# Optimizing a Minibinder Against a DUF1640 Domain-Containing Protein from Bacillus

The target is a DUF1640 domain-containing protein from Bacillus; the sequence used may be one domain of it.

Target sequence: MEELLKQILTGQDEIRHEIGNMKNEVSEVKTELASVKTEVTAVKKGLGSVKTELKSEISAVKTELKSEILEVKEVVRRIELSRPQDIVALLERMNKNLENKTEVLNKRVFNVEVEIERLKQQ

Starting binder, the first working design: STKEKIKRLIKQIFKRLLIMPLLYYILHYKKSKTGKEKKKAKKEYKKMVKEIERAEKEILKKID

Folding the sequences together gives this model.
Amino acid sequence: MEELLKQILTGQDEIRHEIGNMKNEVSEVKTELASVKTEVTAVKKGLGSVKTELKSEISAVKTELKSEILEVKEVVRRIELSRPQDIVALLERMNKNLENKTEVLNKRVFNVEVEIERLKQQ
Amino acid sequence: STKEKIKRLIKQIFKRLLIMPLLYYILHYKKSKTGKEKKKAKKEYKKMVKEIERAEKEILKKID
Repeated sequence: MEELLKQILTGQDEIRHEIGNMKNEVSEVKTELASVKTEVTAVKKGLGSVKTELKSEISAVKTELKSEILEVKEVVRRIELSRPQDIVALLERMNKNLENKTEVLNKRVFNVEVEIERLKQQ
Repeated sequence: STKEKIKRLIKQIFKRLLIMPLLYYILHYKKSKTGKEKKKAKKEYKKMVKEIERAEKEILKKID
């Protein structure tokens, strides 16, 4: 009789210990899950910002290209109405401006590439 | 001759304009996640190059 009661009490203590361990494990999993959710949200936000910037740069390049072609067409349309020296000056100015715009654009593309690479390493 | 100088300046402008489709392709390629999207980016690049070359040819022909 007394030995059976000791076995029951020992079994209850072991069960309580295991329940306590399970509660701790669940708590740790909840903490890790919260940390993962925070990390995922941060990555999604960073990726969204990079995608928006890329979309903007793609649109800007396409728009600038169309604008420059139209500008050359307009200069050529004026050839018969203008002095040759005035046409040459316009084209020289366009060439210099385009050189500067292309250099700026290349630097912006490089900066976007660096930011993409930085996000991949996170 | 002035005419030849005008042609040379136009050719220089179009040579610089060819940099823009290349930059567009690089950005579009970096944005693309699938082979289908990358193939579309290449197609758009080729289309822009053809448009620039066609515009140059038409403009230079008008000067001749």

Every structure described here was modelled, and every verdict on binding is a computed judgement of the modelled interface, not a laboratory measurement.

## Ile6Leu + Tyr24Leu

Both mutations fell in the binder's first helix. Ile6 lay against the target's Ile87, Val88 and Leu91, while Tyr24 rested on the target's Ile58. The mutant underperformed the working design in silico, so the working design stayed as it was. Leu6 kept Ile87 and Val88 but lost Leu91, and the binder's Leu9 lost its backbone hydrogen bond to the target's Asn95. Leu24 touched Ile58 and also Val61, so lost contact there does not explain the result. The poorer fit around position 6 may, although the two mutations were not separated.

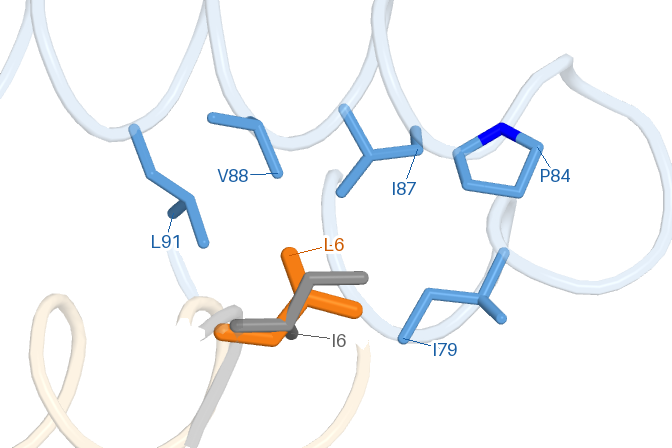
Ile6Leu in close-up, with the old side chain gray, the new one orange, and the target's Ile79, Pro84, Ile87, Val88 and Leu91 blue. Dashes in these pictures mark polar contacts in a single prediction; a bond that most other predictions lack is treated as absent in the text.

## Phe14Met + His28Tyr

Phe14 and His28 also belong to helix 1. Phe14 touched the target's Val72, and His28 touched its Ile58. The pair was predicted to be neutral, and neither mutation was carried forward. Met14 made no lasting contact with the target, whereas Tyr28 held on to Ile58. Elsewhere, the binder's Glu51 gained a contact with Ile69 and Leu9 lost its backbone hydrogen bond to Asn95. Small gains and losses may have cancelled out.

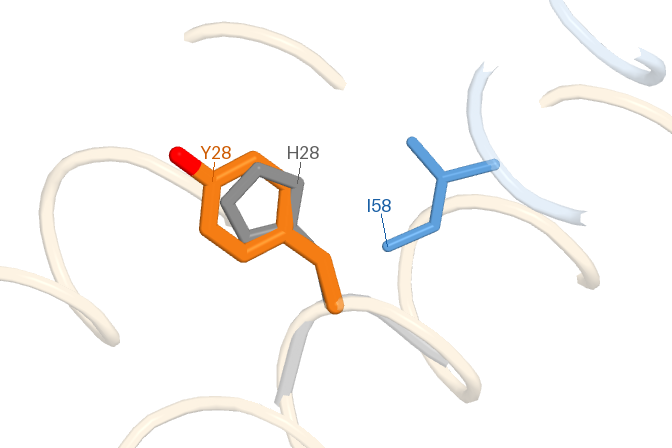
His28Tyr in close-up beside the target's Ile58.

## Ile13Thr + Met20Ile

Ile13, in helix 1, was surrounded by the target's Val72, Leu91, Met94 and Asn95. Two turns further on, Met20 lay against Glu64 and Leu65. This mutant ranked worse than the working design and was set aside. Thr13 hydrogen-bonded to Asn95 through both its backbone and its side chain, but its greasy contacts were gone. Ile20 touched Val61 and Leu65. The binder's Arg16 also lost its hydrogen bond to Asn95. A likely reason is that the small, polar threonine could not replace the hydrophobic surface of isoleucine, though Met20Ile may have contributed.

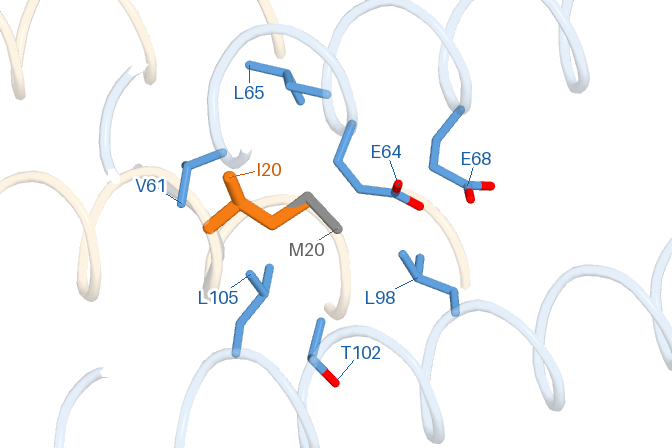
Met20Ile in close-up with the target's Val61, Glu64, Leu65, Glu68, Leu98, Thr102 and Leu105.

## Leu27Ile + His28Phe

These neighbors sit toward the end of helix 1. Leu27 contacted the target's Leu54, Val109 and Val112, and His28 contacted Ile58. The double mutant outperformed its parent in silico and became the working design. Ile27 now touched Arg108 and Val109, while Phe28 reached both Leu54 and Ile58. Ile13 gained Leu98 and a backbone hydrogen bond to Asn95. These gains came despite the loss of two salt bridges, Lys5 to Glu92 and Arg16 to Glu99. Phenylalanine is more hydrophobic than histidine, which probably suits Leu54 and Ile58, but the pair was tested only together.

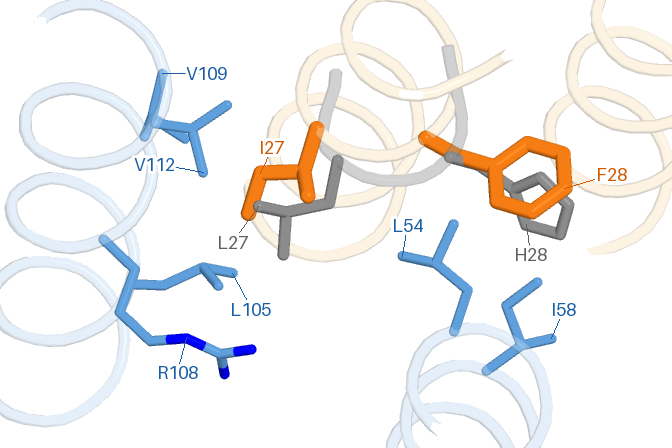
Leu27Ile and His28Phe in close-up, the old binder laid onto the new pose, with the target's Leu54, Ile58, Leu105, Arg108, Val109 and Val112.

## Met20Ile + Glu37Leu

Met20Ile returned, this time beside a mutation near the start of helix 2. Met20 again touched the target's Glu64 and Leu65; Glu37 had no steady partner. Predicted affinity rose, and both mutations entered the working design. Ile20 kept Leu65 but not Glu64, while Leu37 settled against Lys51 and Leu54. The new hydrophobic contact at position 37 is a plausible source of the gain, but the pair does not prove it. The result does show that Ile20 can be part of a favorable combination.

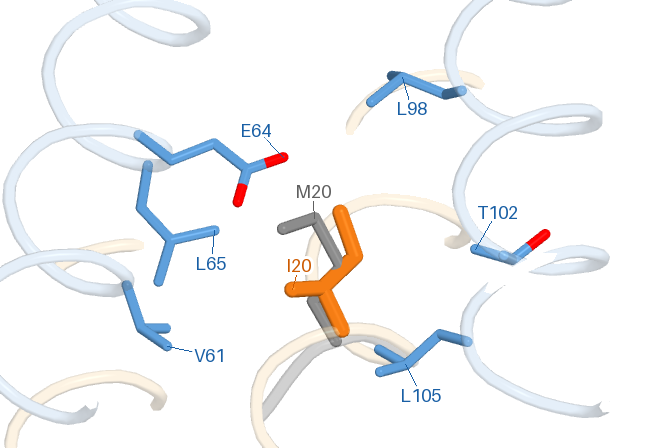
Met20Ile in close-up with the target's Val61, Glu64, Leu65, Leu98, Thr102 and Leu105.

## Ile6Trp + Leu9Lys

Both residues lie near the start of helix 1. Ile6 touched the target's Ile87 and Leu91. Leu9 met Val88, Leu91 and Glu92, and its backbone hydrogen-bonded to Asn95. The mutant ranked far worse, and the working design was kept. The model gave no trustworthy placement for either new side chain, so there are no new contacts to interpret. A bulky tryptophan and a charged lysine both seem poorly matched to a site filled by medium-sized hydrophobic residues, but the individual costs are unknown.

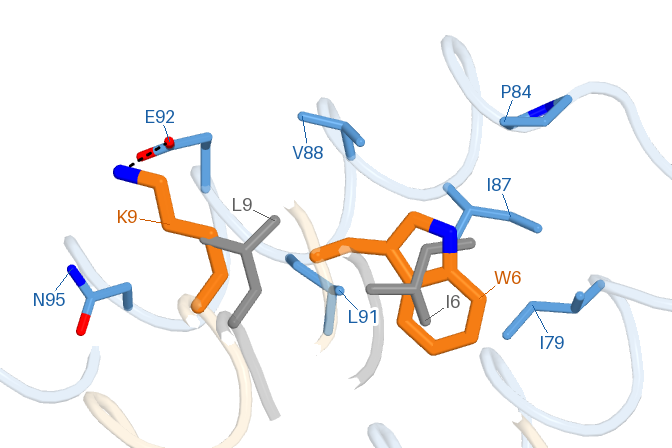
Ile6Trp and Leu9Lys in close-up with the target's Ile79, Pro84, Ile87, Val88, Leu91, Glu92 and Asn95.

## Arg16Lys + Lys62Ala

Arg16, in helix 1, hydrogen-bonded to the target's Asn95 and also lay against Asn95, Leu98 and Glu99. Lys62, in helix 2, had no steady contact. Predicted affinity was essentially unchanged, and the working design stood. Lys16 preserved the hydrogen bond and the contacts with Leu98 and Glu99; Ala62 touched nothing. Because lysine keeps arginine's positive charge, a neutral result is unsurprising. Small shifts occurred elsewhere: Phe14 gained Ile69, Ile13 lost Val72, and Leu37 lost Leu54.

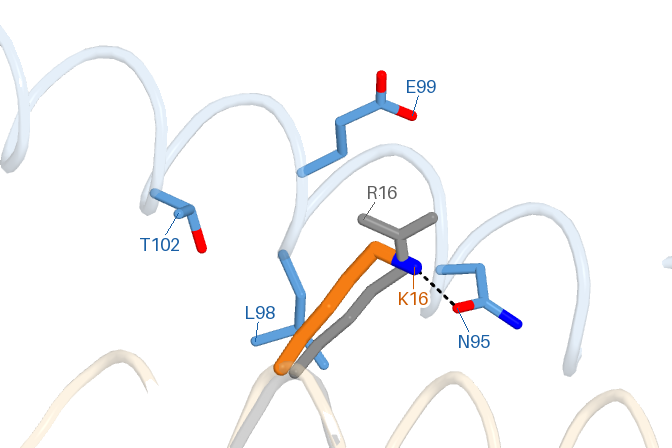
Arg16Lys in close-up with the target's Asn95, Leu98, Glu99 and Thr102.

## Arg16Ala + Ile19Glu

Here Arg16, with the same contacts to the target's Asn95, Leu98 and Glu99, lost its long side chain altogether. Ile19, also in helix 1, rested on Thr102 before becoming a glutamate. The mutant was predicted to be neutral and was not adopted. Ala16 touched only Leu98, and Glu19 merely grazed Thr102. The contacts alone would suggest a loss, so they do not explain this result. Arg16's polar contacts may count for little in the prediction.

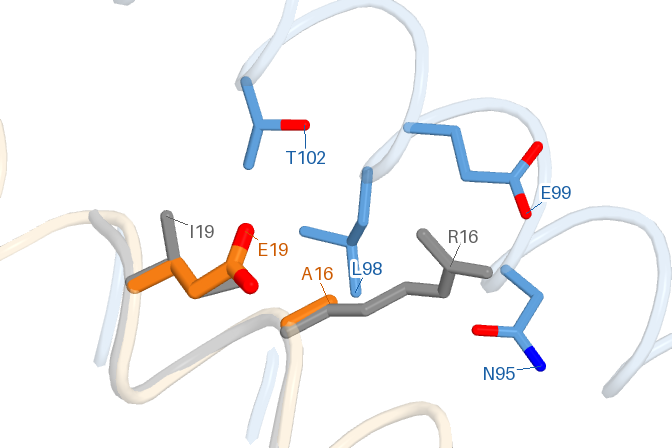
Arg16Ala and Ile19Glu in close-up with the target's Asn95, Leu98, Glu99 and Thr102.

## Leu17Glu + Tyr24Phe

Leu17, midway along helix 1, lay against the target's Glu68 and Leu98. Tyr24, two turns on, touched Val61 and Leu105. This mutant was predicted to be strongly deleterious, leaving the working design unchanged. Glu17 still reached Leu98 but now sat close to Glu68, another negative charge. Phe24 kept both of Tyr24's contacts, while Leu23 lost Asn106. Repulsion between like charges at position 17 is the likeliest cause, although Tyr24Phe was not tested alone.

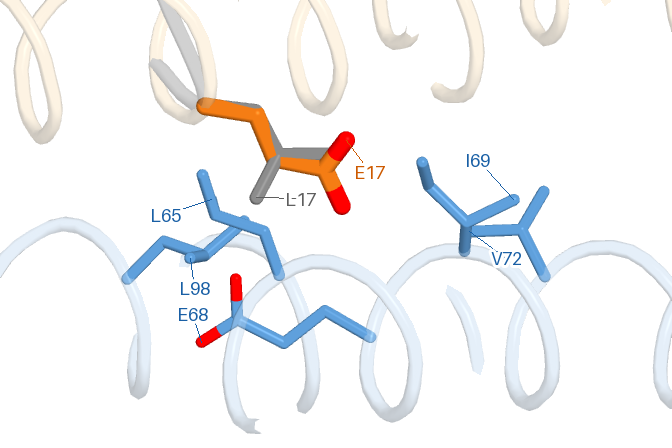
Leu17Glu in close-up with the target's Leu65, Glu68, Ile69, Val72 and Leu98.

## Lys30Tyr + Leu37Glu

Lys30, at the end of helix 1, touched the target's Val112, Glu113 and Ile116 and formed a salt bridge with Glu113. Leu37, in helix 2, lay against Lys51 and Leu54. The mutant ranked about level with the working design, which was retained. Tyr30 kept Val112 and Ile116 without the salt bridge, and Glu37 only skimmed Lys51 and Leu54. Lys31 gained Leu54, and Lys33 gained Leu47. These new contacts may have offset the losses; in any case, Leu37 did not prove indispensable in this pairing.

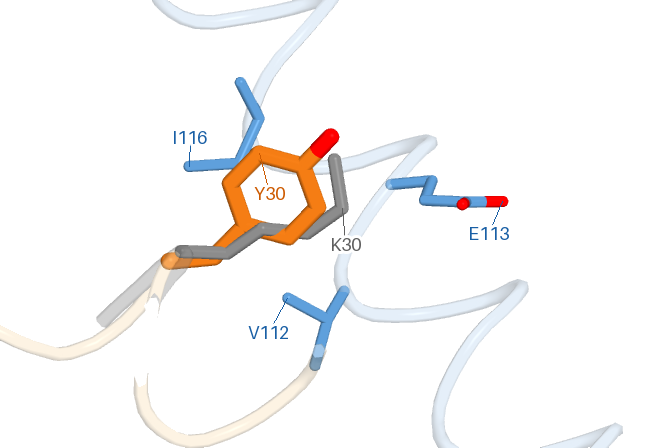
Lys30Tyr in close-up with the target's Val112, Glu113 and Ile116.

## Arg16Lys + Pro21Asn + Lys30Leu

All three mutations were in helix 1. Arg16 contacted the target's Asn95, Leu98 and Glu99, Pro21 touched Leu65, and Lys30 combined its salt bridge to Glu113 with contacts to Val112, Glu113 and Ile116. The triple mutant ranked better than its parent and became the working design. Lys16 kept the hydrogen bond to Asn95, Asn21 kept Leu65, and Leu30 kept Val112 and Ile116 but gave up the salt bridge. Ile20 moved from Leu65 to Leu98 and Lys101, and Lys5 regained its salt bridge to Glu92. Hydrophobic leucine probably suits Val112 and Ile116, but the triple mutant cannot show which mutation mattered.

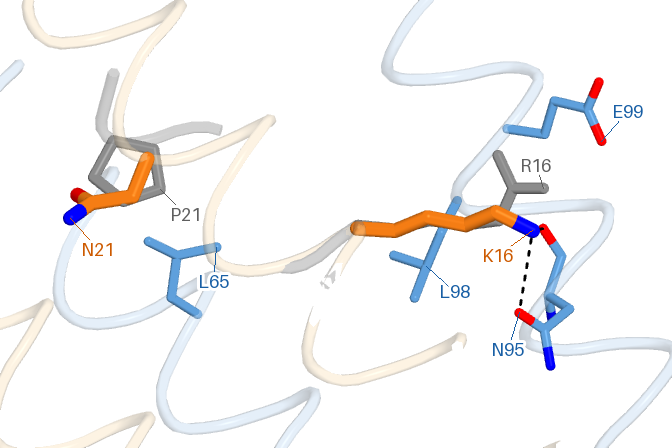
Arg16Lys and Pro21Asn in close-up with the target's Leu65, Asn95, Leu98 and Glu99.

## Glu51Ile + Ile59Gly

Both positions are in helix 2. Glu51 touched the target's Lys66, and Ile59 lay against Val72 and Lys73. Predicted affinity held steady, and the mutations were left out. Ile51 made only marginal contact with Lys66 and Ile69, and Gly59, having no side chain, barely reached Val76. Lys62 gained Val76, but Ile10 and Ile13 lost Val72, and Ile13 lost its backbone hydrogen bond to Asn95. The contacts do not explain why so much loss cost so little.

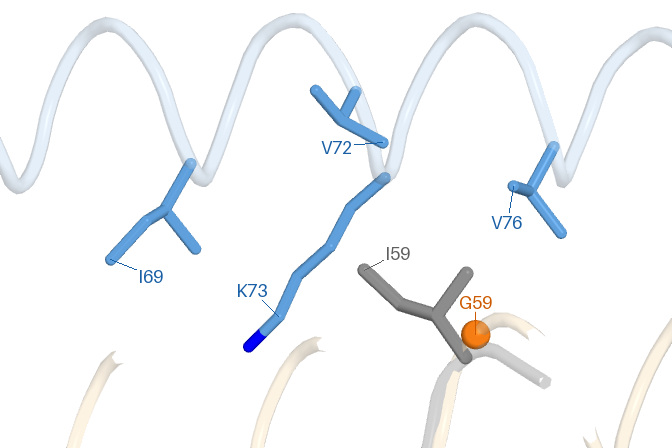
Ile59Gly in close-up with the target's Ile69, Val72, Lys73 and Val76.

## Lys11Arg + Ser32Ala + Lys33Gly

Lys11 is in helix 1; Ser32 and Lys33 are in the loop between the helices. Only Ser32 came near the target, grazing its Leu54. The triple mutant was predicted to be neutral, and the working design remained in place. Ala32 grazed Leu54 just as serine had, while Arg11 and Gly33 had no steady contact. With the interface scarcely altered, little change would be expected.

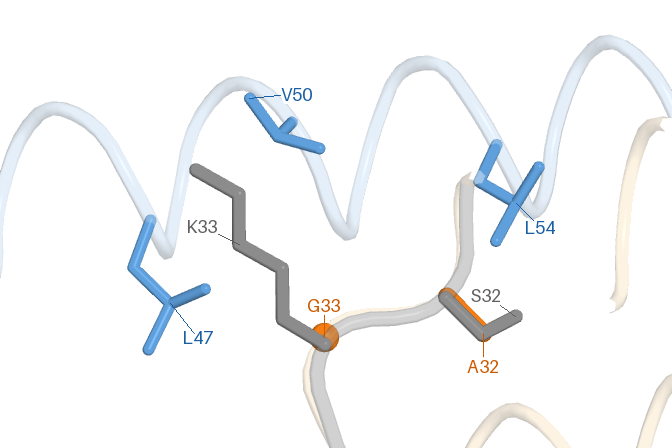
Ser32Ala and Lys33Gly in close-up with the target's Leu47, Val50 and Leu54.

## Ile27Leu + Ile59Ala

Ile27, in helix 1, touched the target's Arg108 and Val109; Ile59, in helix 2, touched Val72 and Lys73. The pair made no clear difference to the ranking and was not carried forward. Leu27 kept both contacts and added Val112, whereas Ala59 only brushed Val76. Ile10 and Ile13 again lost Val72, and Ile13 its backbone hydrogen bond to Asn95. Leucine and isoleucine are similar in size and hydrophobicity, which may explain why position 27 accepted the exchange.

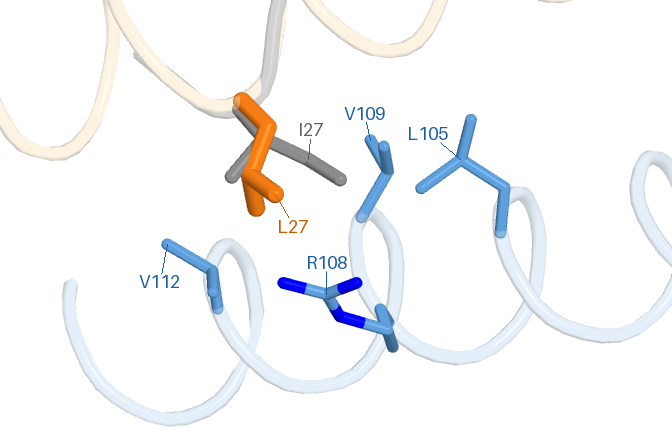
Ile27Leu in close-up with the target's Leu105, Arg108, Val109 and Val112.

## Glu51Trp + Ile52Val

These adjacent helix 2 residues sat at the edge of the contact area: Glu51 against the target's Lys66, Ile52 just grazing Ile69. The mutant ranked on a par with the working design and did not replace it. Trp51 spread over Leu65, Lys66 and Ile69, while Val52 still only grazed Ile69. Against that, Tyr24 lost its hydrogen bond and packing to Lys101, and Met48 lost Lys66. The large aromatic ring gained surface, but losses elsewhere may have cancelled its benefit.

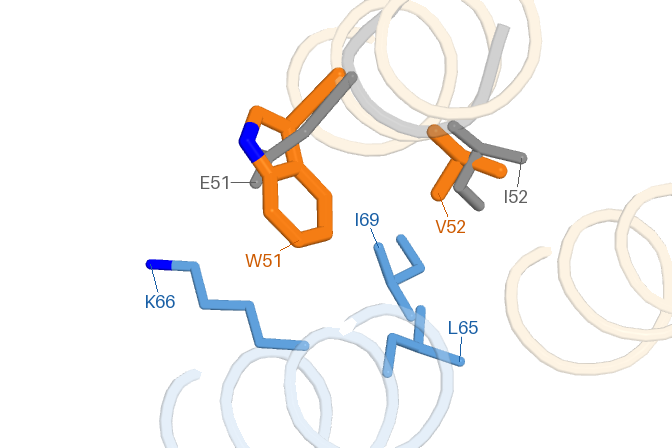
Glu51Trp and Ile52Val in close-up with the target's Leu65, Lys66 and Ile69.

## Lys5Arg + Phe14Lys + Ala41Asp

In helix 1, Lys5 touched the target's Val88 and formed a salt bridge with Glu92, while Phe14 lay against Val72. In helix 2, Ala41 came just within reach of Ile58. Predicted affinity fell sharply, and the working design was kept. None of the three new side chains could be placed reliably, so their contacts are unknown. Arginine preserves the charge of Lys5; the more suspect changes are the charges introduced near Val72 and Ile58, though the triple mutant cannot divide the blame.

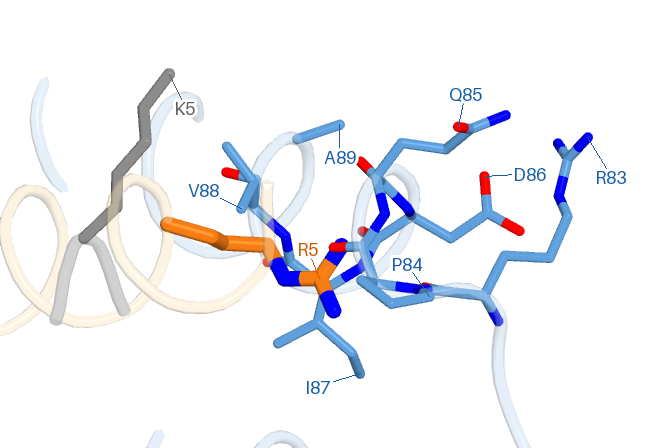
Lys5Arg in close-up, laid onto the earlier design's pose, with the target's Arg83, Pro84, Gln85, Asp86, Ile87, Val88 and Ala89.

## The Final Design

The best design overall was the Arg16Lys + Pro21Asn + Lys30Leu mutant, which also carried Met20Ile, Leu27Ile, His28Phe and Glu37Leu. It was predicted to be far better than the starting binder, with a confidently modelled interface.

Final binder: STKEKIKRLIKQIFKKLLIINLLYYIIFYLKSKTGKLKKKAKKEYKKMVKEIERAEKEILKKID

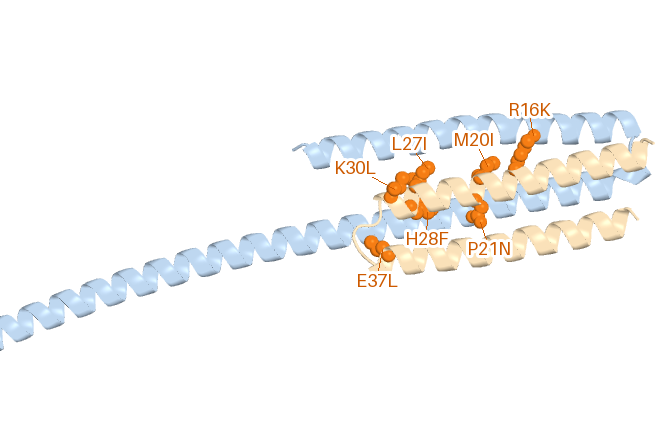
The whole final complex, with the target pale blue, the binder pale orange, and the side chains that differ from the start shown as orange spheres.

## What This Target Wants from a Binder

The predictions favor a long hydrophobic face on helix 1. Ile6, Leu9, Ile10, Ile13, Leu17, Ile20, Leu23, Ile27, Phe28 and Leu30 carry much of it, meeting target residues from Ile87 and Leu91 through Leu98 and Leu105 to Val109 and Ile116. Medium-sized aliphatic side chains suit most of these positions, and position 28 appears to favor phenylalanine. Tyr24 adds hydrogen bonds to Glu64 and Lys101.

Charge belongs at the rim. Lys5 pairs with the target's Glu92, and Lys31 with Glu57. Position 16 tolerated arginine, lysine and even alanine, so its polar contacts look helpful rather than essential.

Helix 2 is more forgiving. Changes at positions 51 and 59 were predicted to be neutral, and Leu37, though part of a favorable pair, was also replaced by glutamate without clear loss.

The clearest warning is against placing charge in the hydrophobic face: the mutants carrying Lys9, Glu17 or Lys14 all ranked far worse. A polar threonine at position 13 also looks unfavorable, even with hydrogen bonds to Asn95. Each of these changes was tested alongside others, so they are strong suspects, not isolated causes.